The target is the small ribosomal subunit protein bS16 from Wigglesworthia glossinidia brevipalpis.

Target sequence: MVIIRLSRKGSKNKPFYQIVASDNRKPRDGKFIEKLGFFNPISIEKSKKIFIKTDRINLWMSKGAKLSDRVKNLLHKYKK

Its binding site spans several strands and the neighbouring loops and helix, where phenylalanine rings lie among lysines and other polar residues. A helical minibinder of 67 residues meets this surface with its second and third helices.

Starting binder sequence: SLLEEARNLLEEVREAAKKRDKKKLKELEDKFFKFQHRVGESNVSPEIRMEIYNIGIEIGEEIYSVL

Folding the sequences together gives this model.
């Protein structure tokens, strides 16, 4: 099953996340199938907190992919 | 073209990131999000939009590696 989730990329003092599609049926070394965007929680401007490939997220969801709770909350909060 | 604009923006970001020029990177961050807004409202083909979005992910990774 494919999960759309956050993947931490930043250093300890600079949180920065990639939004990724990953397959959770077989554990791997944190590998993902596709980068779908990024989330910068420390950005002051709401419009600069998140960037996503909307078409790709929609395509993955149409194929049965699930959103992690964190990604659901981000999309609800920052994407109309 | 919008694709050429995306490629040029990535080059500007890479140059500023190499110099660790935070002032320039903040300017490029603003330019990047305004540019992506224009792409979202454009009529470019899905294939071109995907190339532009992939470049956009790289731009963000470069910017936020310094900022």
């Amino acid at each position: 099953m494919v999960i759309i989730r956050l993947s931490r990329k930043g250093s300890k003092n600079k949180p920065f996340y990639q939004i990724v599609a990953s397959d959770n049926r077989k554990p791997r070394d944190g590998k993902f199938i596709e980068k779908l965007g990024f989330f910068n929680p420390i950005s002051i401007e709401k419009s600069k907190k998140i960037f996503i490939k909307t078409d790709r997220i929609n395509l993955w969801m149409s194929k049965g992919a699930k959103l992690s709770d964190r990604v659901k909350n981000l999309l609800h909060k920052y994407k109309k | 073209s919008l694709l050429e604009e995306a490629r040029n923006l990535l080059e500007e970001v890479r140059e500023a990131a190499k110099k660790r020029d935070k002032k320039k990177l903040k300017e490029l961050e603003d330019k990047f999000f305004k540019f992506q807004h224009r792409v979202g409202e454009s009529n470019v083909s899905p294939e071109i939009r995907m190339e532009i979005y992939n470049i956009g992910i790289e731009i963000g990774e470069e910017i936020y590696s310094v900022l």

At the outset, binder helix 2 rests against target F38, K48 and F51. Helix 3 stretches from target D55 and R56, past K53 and K35, to F16 and K14. All structures and binding changes here are computed, not measured in a lab. Each round makes one substitution in the incumbent, the best binder so far, and is judged against it.

## Round 1: Y64V

Q: What consequence does Y64V have for predicted binding to the target?

A: Predicted binding becomes much weaker. Binder Y64, near the end of helix 3, lies against target F16, F38 and N40. With valine there, the binder cannot be placed reliably. A short, branched side chain probably cannot cover the surface that the ring spans. The starting design stays.

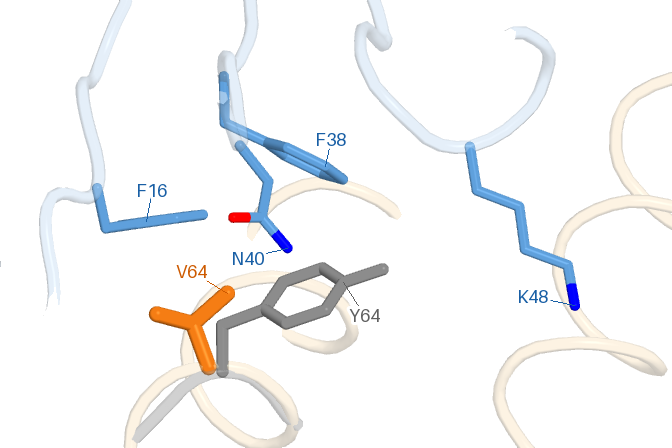
Y64V laid onto the earlier design's pose, with the old side chain gray, the new one orange, and target F16, F38, N40 and K48 blue. Here and below, any dashes link polar atoms that lie close in one sampled model; the text goes by what most predictions agree on, which may be fewer bonds.

## Round 2: F33Y

Q: Judge the F33Y variant: does modelled binding drop?

A: Yes, it drops, and F33 is kept. This helix 2 residue sits against target F38 and K48, while the tyrosine variant has no dependable binding geometry. Tyrosine adds only a hydroxyl, so a polar group at the ring's tip may be poorly accommodated here.

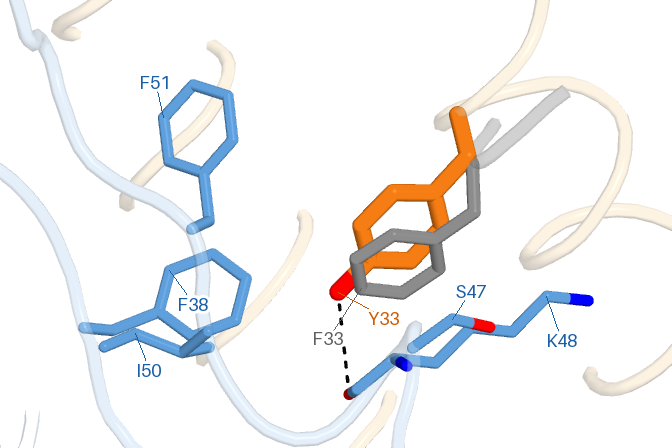
Binder F33Y beside target F38, S47, K48, I50 and F51.

## Round 3: E61M

Q: Is E61M expected to gain or lose affinity compared with the incumbent?

A: It is expected to lose affinity. Binder E61, on helix 3, forms a hydrogen bond with target Q18 and a salt bridge with target K35. Methionine is uncharged and a poor hydrogen-bond partner, and it may offer too little in exchange, though its contacts are uncertain. E61 stays.

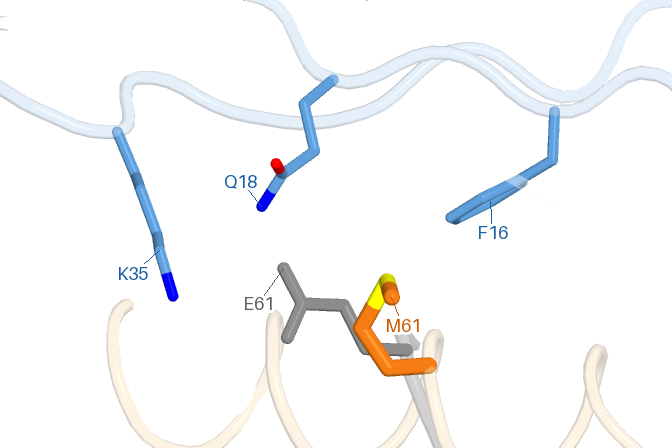
Binder E61M with target F16, Q18 and K35.

## Round 4: E61Y

Q: What does E61Y do to computed binding?

A: Computed binding becomes weaker, so the incumbent stands. Tyrosine can form hydrogen bonds, but its hydroxyl sits farther out than the glutamate group that meets target Q18, and it has no charge to pair with target K35. The modelled complex is too uncertain to show where the ring goes.

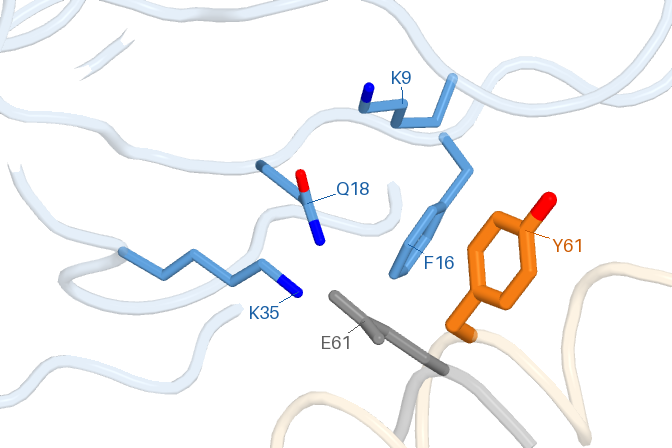
Binder E61Y among target K9, F16, Q18 and K35.

## Round 5: E61L

Q: Judge the E61L variant: does predicted binding fall?

A: Yes, it falls steeply, and the substitution is discarded. Leucine gives up the glutamate's polar links to target Q18 and K35, and no trustworthy bound arrangement emerges. Its branched shape may fit poorly, but there are no contacts to explain why it costs more than methionine or tyrosine.

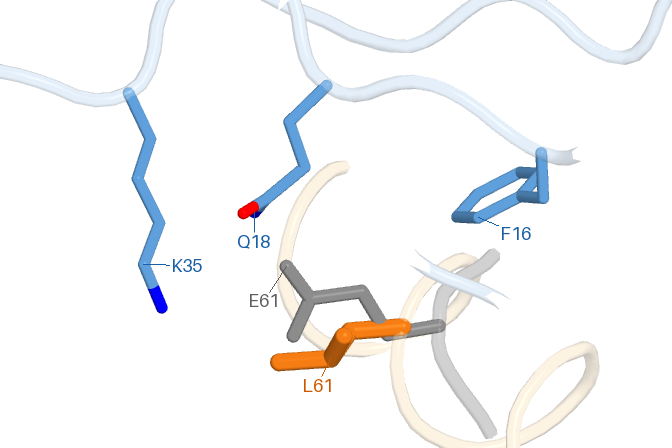
Binder E61L near target F16, Q18 and K35.

## Round 6: Y64Q

Q: Does Y64Q gain or lose predicted affinity relative to the incumbent?

A: It loses a great deal of predicted affinity. The binder's tyrosine covers target F16, F38 and N40, whereas glutamine leaves the whole placement in doubt. A flexible polar side chain seems no more able than valine to replace a broad ring next to the target's phenylalanines. Y64 remains.

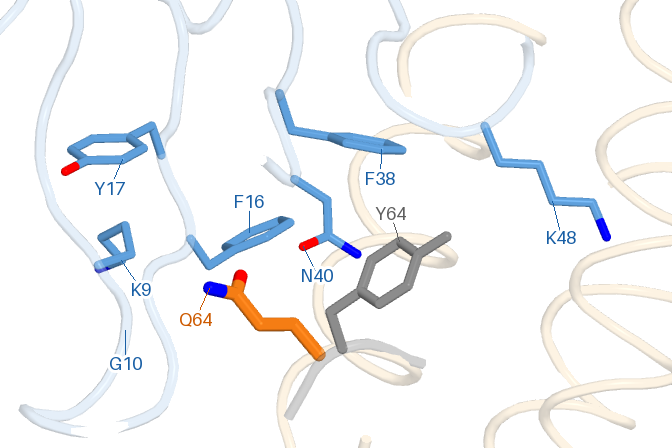
Binder Y64Q overlaid on the earlier design's pose, with target residues including F16, F38 and N40.

## Round 7: N54W

Q: How does N54W affect modelled binding?

A: Modelled binding becomes far weaker. Binder N54, midway along helix 3, hydrogen-bonds to target K53. Tryptophan lacks the side-chain oxygen that can accept a bond from lysine, and it is much bulkier. Either change could be responsible, and the variant has no reliable pose to separate them. N54 is retained.

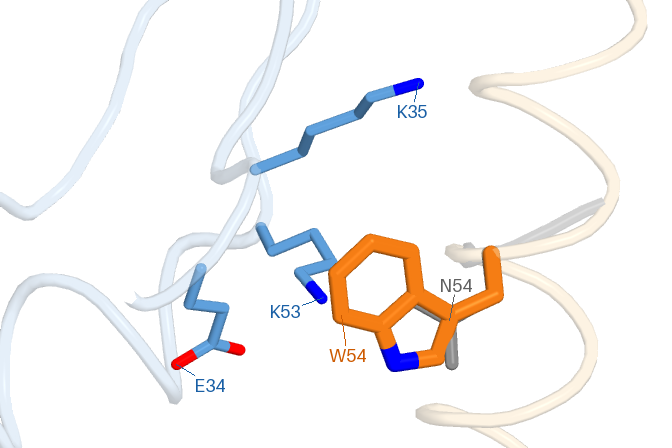
Binder N54W set onto the earlier design's pose, beside target E34, K35 and K53.

## Round 8: F33W

Q: Judge the F33W variant: does computed binding drop?

A: No, it climbs sharply, and this variant becomes the incumbent. Binder W33 keeps the contacts with target F38 and K48 and also reaches target I50 and F51. Nearby, binder E29 loses touch with target K48. The larger ring system probably fills this mostly nonpolar patch more completely, which suggests that size was not the trouble with tyrosine.

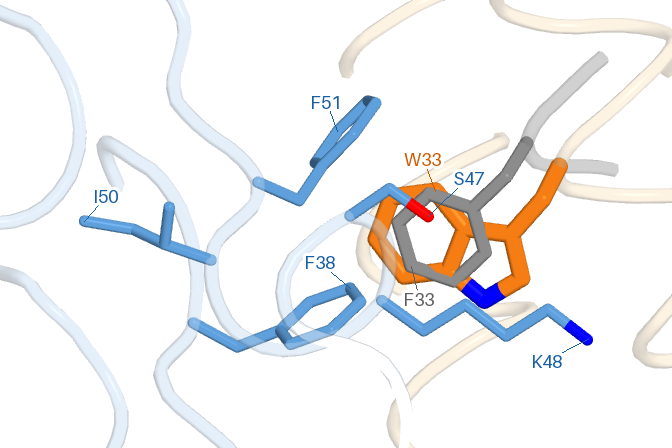
Binder F33W with target F38, S47, K48, I50 and F51.

## Round 9: Y53E

Q: Is Y53E predicted to gain or lose affinity compared with the incumbent?

A: It is predicted to gain substantially, and E53 is carried forward with W33. On binder helix 3, both tyrosine and glutamate rest against target F51 and K53, so the contacts alone do not explain the gain. A negative charge may suit the lysine-rich surroundings, although the new glutamate shows no salt bridge.

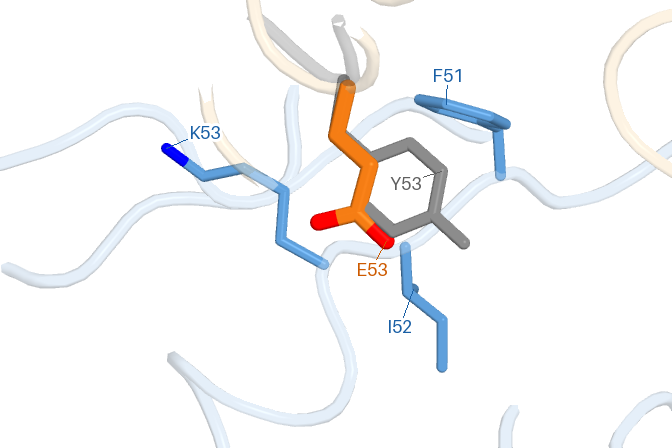
Binder Y53E against target F51, I52 and K53.

## Round 10: Q36H

Q: What consequence does Q36H have for predicted binding?

A: Essentially none; predicted binding is about the same. Binder Q36, on helix 2, leans on target F51, and histidine does likewise. Either of these similarly sized polar side chains appears able to supply the contact. With no clear gain, the incumbent keeps Q36.

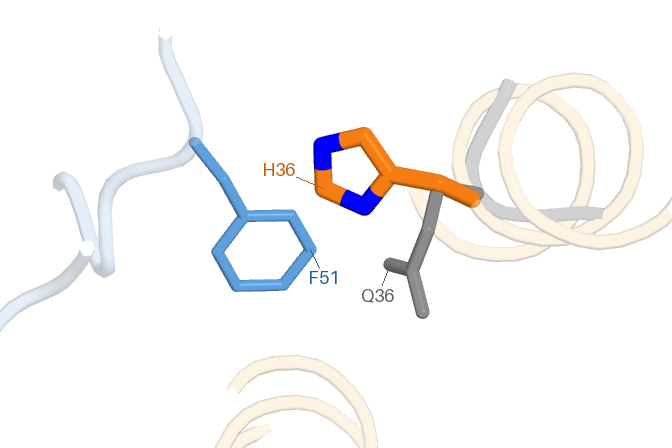
Binder Q36H next to target F51.

## Round 11: E53A

Q: Judge the E53A variant: does modelled binding decline?

A: Yes, it declines. Binder E53 touches target F51 and K53, but alanine reaches only the lysine. Trimming the side chain removes both packing surface and negative charge, and either could account for the loss. The glutamate stays.

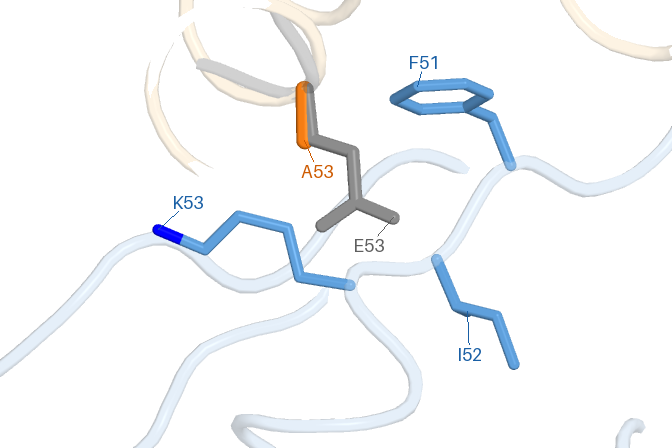
Binder E53A with target F51, I52 and K53.

## Round 12: E53L

Q: Does E53L gain or lose computed affinity against the incumbent?

A: It loses computed affinity and is set aside. Leucine preserves the glutamate's packing with target F51 and K53. Elsewhere, binder M50 picks up a contact with target K53, while binder W33 loses target I50. Since tyrosine, alanine and leucine all trail glutamate, charge is a plausible common factor, though the shift at W33 may also matter here.

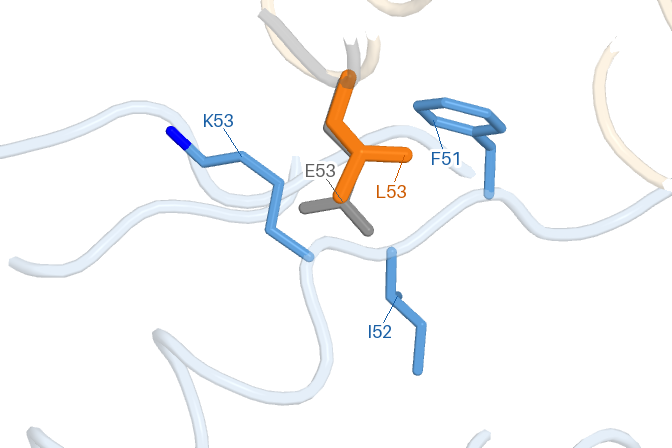
Binder E53L beside target F51, I52 and K53.

## Round 13: Y64I

Q: What effect is Y64I expected to have on binding?

A: Binding is expected to become much weaker, so Y64 stays. Isoleucine replaces the ring that meets target F16, F38 and N40, and the binder no longer settles into a convincing position. Taken with valine and glutamine, this suggests that the spot needs tyrosine's reach and flat aromatic face, beyond simple hydrophobicity.

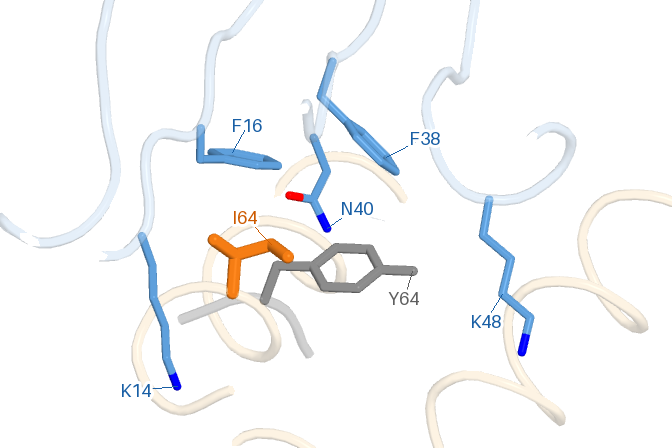
Binder Y64I among target K14, F16, F38, N40 and K48.

## Round 14: E61Y

Q: Judge E61Y in a binder that now carries F33W/Y53E: does predicted binding drop?

A: Yes, it drops here too. In the incumbent, E61 lies against target F16 as well as bonding with target Q18 and K35. Tyrosine only grazes F16 and Q18. Binder E58 takes up a salt bridge with target K35, while binder W33 loses its contact with target I50. The replacement bridge apparently does not cover the losses, and E61 is kept.

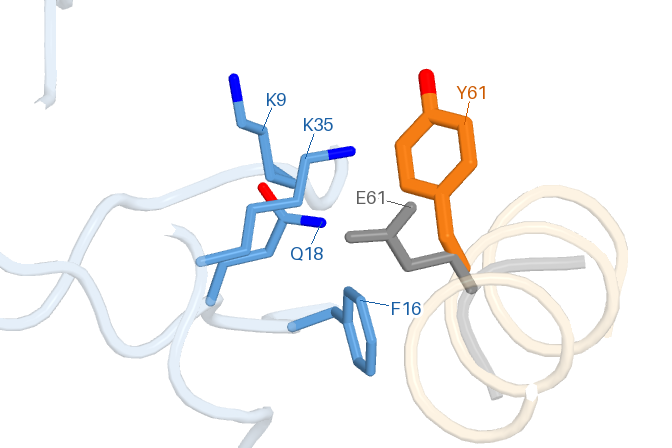
Binder E61Y near target K9, F16, Q18 and K35.

## Round 15: R49Y

Q: Does R49Y gain or lose modelled affinity compared with the incumbent?

A: It loses modelled affinity by a wide margin. Binder R49, early in helix 3, forms a salt bridge with target D55 in the starting design but only brushes it in the incumbent. The tyrosine variant cannot be positioned with confidence. So faint a contact does not explain so large a loss, although attraction between the opposite charges may still contribute. R49 remains.

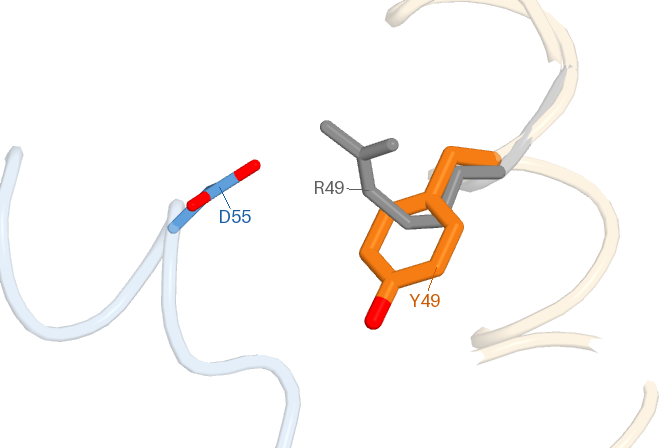
Binder R49Y superimposed on the earlier design's pose, with target D55.

## Round 16: M50N

Q: What does M50N do to predicted binding?

A: Predicted binding becomes stronger, and N50 joins the incumbent. Binder M50, on helix 3, rests against target R56. Asparagine keeps that contact and adds a hydrogen bond to target K53, which binder N54 also engages from one helical turn away. A small amide probably suits this positively charged patch better than a nonpolar chain does.

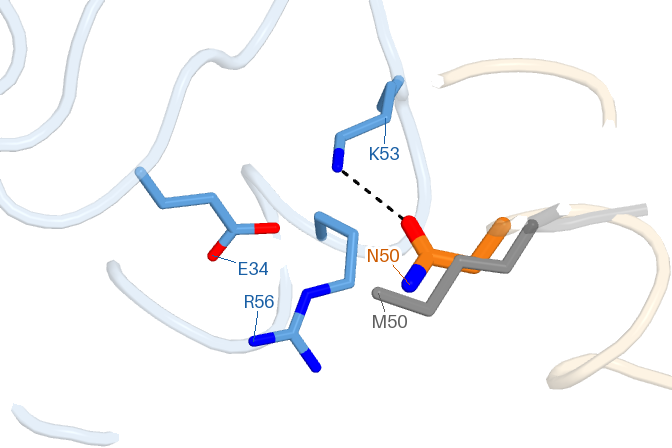
Binder M50N with target E34, K53 and R56.

## Round 17: E61F

Q: Judge the E61F variant: does computed binding drop?

A: No, it holds about steady, and the incumbent keeps E61. Phenylalanine gives up the hydrogen bond to target Q18 and the salt bridge to target K35, but stays against target F16 and gains target K9. Ring packing may repay the lost polar bonds, so those bonds do not appear indispensable. Tyrosine's poorer showing could reflect its hydroxyl, though it was tested in earlier incumbents.

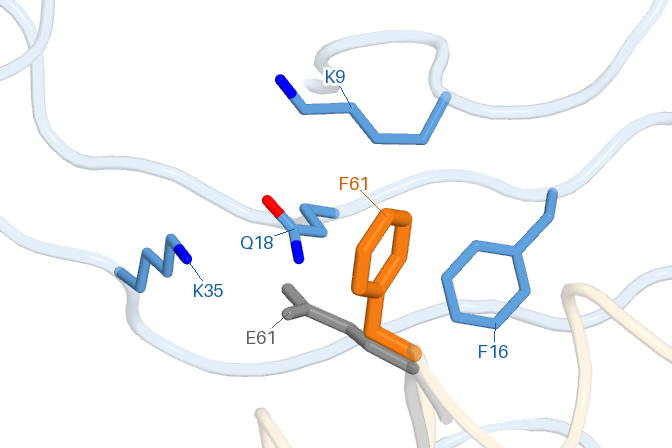
Binder E61F beside target K9, F16, Q18 and K35.

## The resulting design

The best design overall carries F33W/M50N/Y53E. It is predicted to bind far better than the starting design, and its interface is modelled with confidence.

Final binder sequence: SLLEEARNLLEEVREAAKKRDKKKLKELEDKFWKFQHRVGESNVSPEIRNEIENIGIEIGEEIYSVL

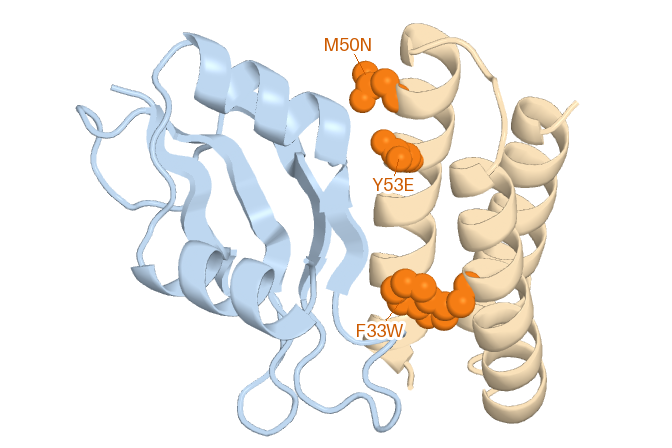
The whole final complex, with the target pale blue, the binder pale orange, and the side chains changed by F33W/M50N/Y53E as orange spheres.

## What this target wants from a binder

The predictions favor large aromatic side chains over the target's phenylalanines. Tryptophan at binder position 33 spans target F38, K48, I50 and F51, while tyrosine at position 64 covers target F16, F38 and N40. Binder F32 and I57 add nonpolar packing, binder D30 pairs with target K48, and the backbone of binder V66 and L67 hydrogen-bonds to target K14, though none of these supporting positions was varied.

Around target K53, the predictions favor acidic and amide side chains: glutamate at binder position 53, and asparagines at 50 and 54 that hydrogen-bond to the lysine. Binder R49 is worth keeping despite its faint contact. Binder position 61 accepts either glutamate, with its polar bonds, or phenylalanine, with its packing, and position 36 does about equally well with glutamine or histidine.

On the binder, the predictions argue most strongly against valine, isoleucine or glutamine at 64, tryptophan at 54, tyrosine at 49 and leucine at 61. They also disfavor tyrosine at 33, methionine or tyrosine at 61, and tyrosine, alanine or leucine in place of glutamate at 53.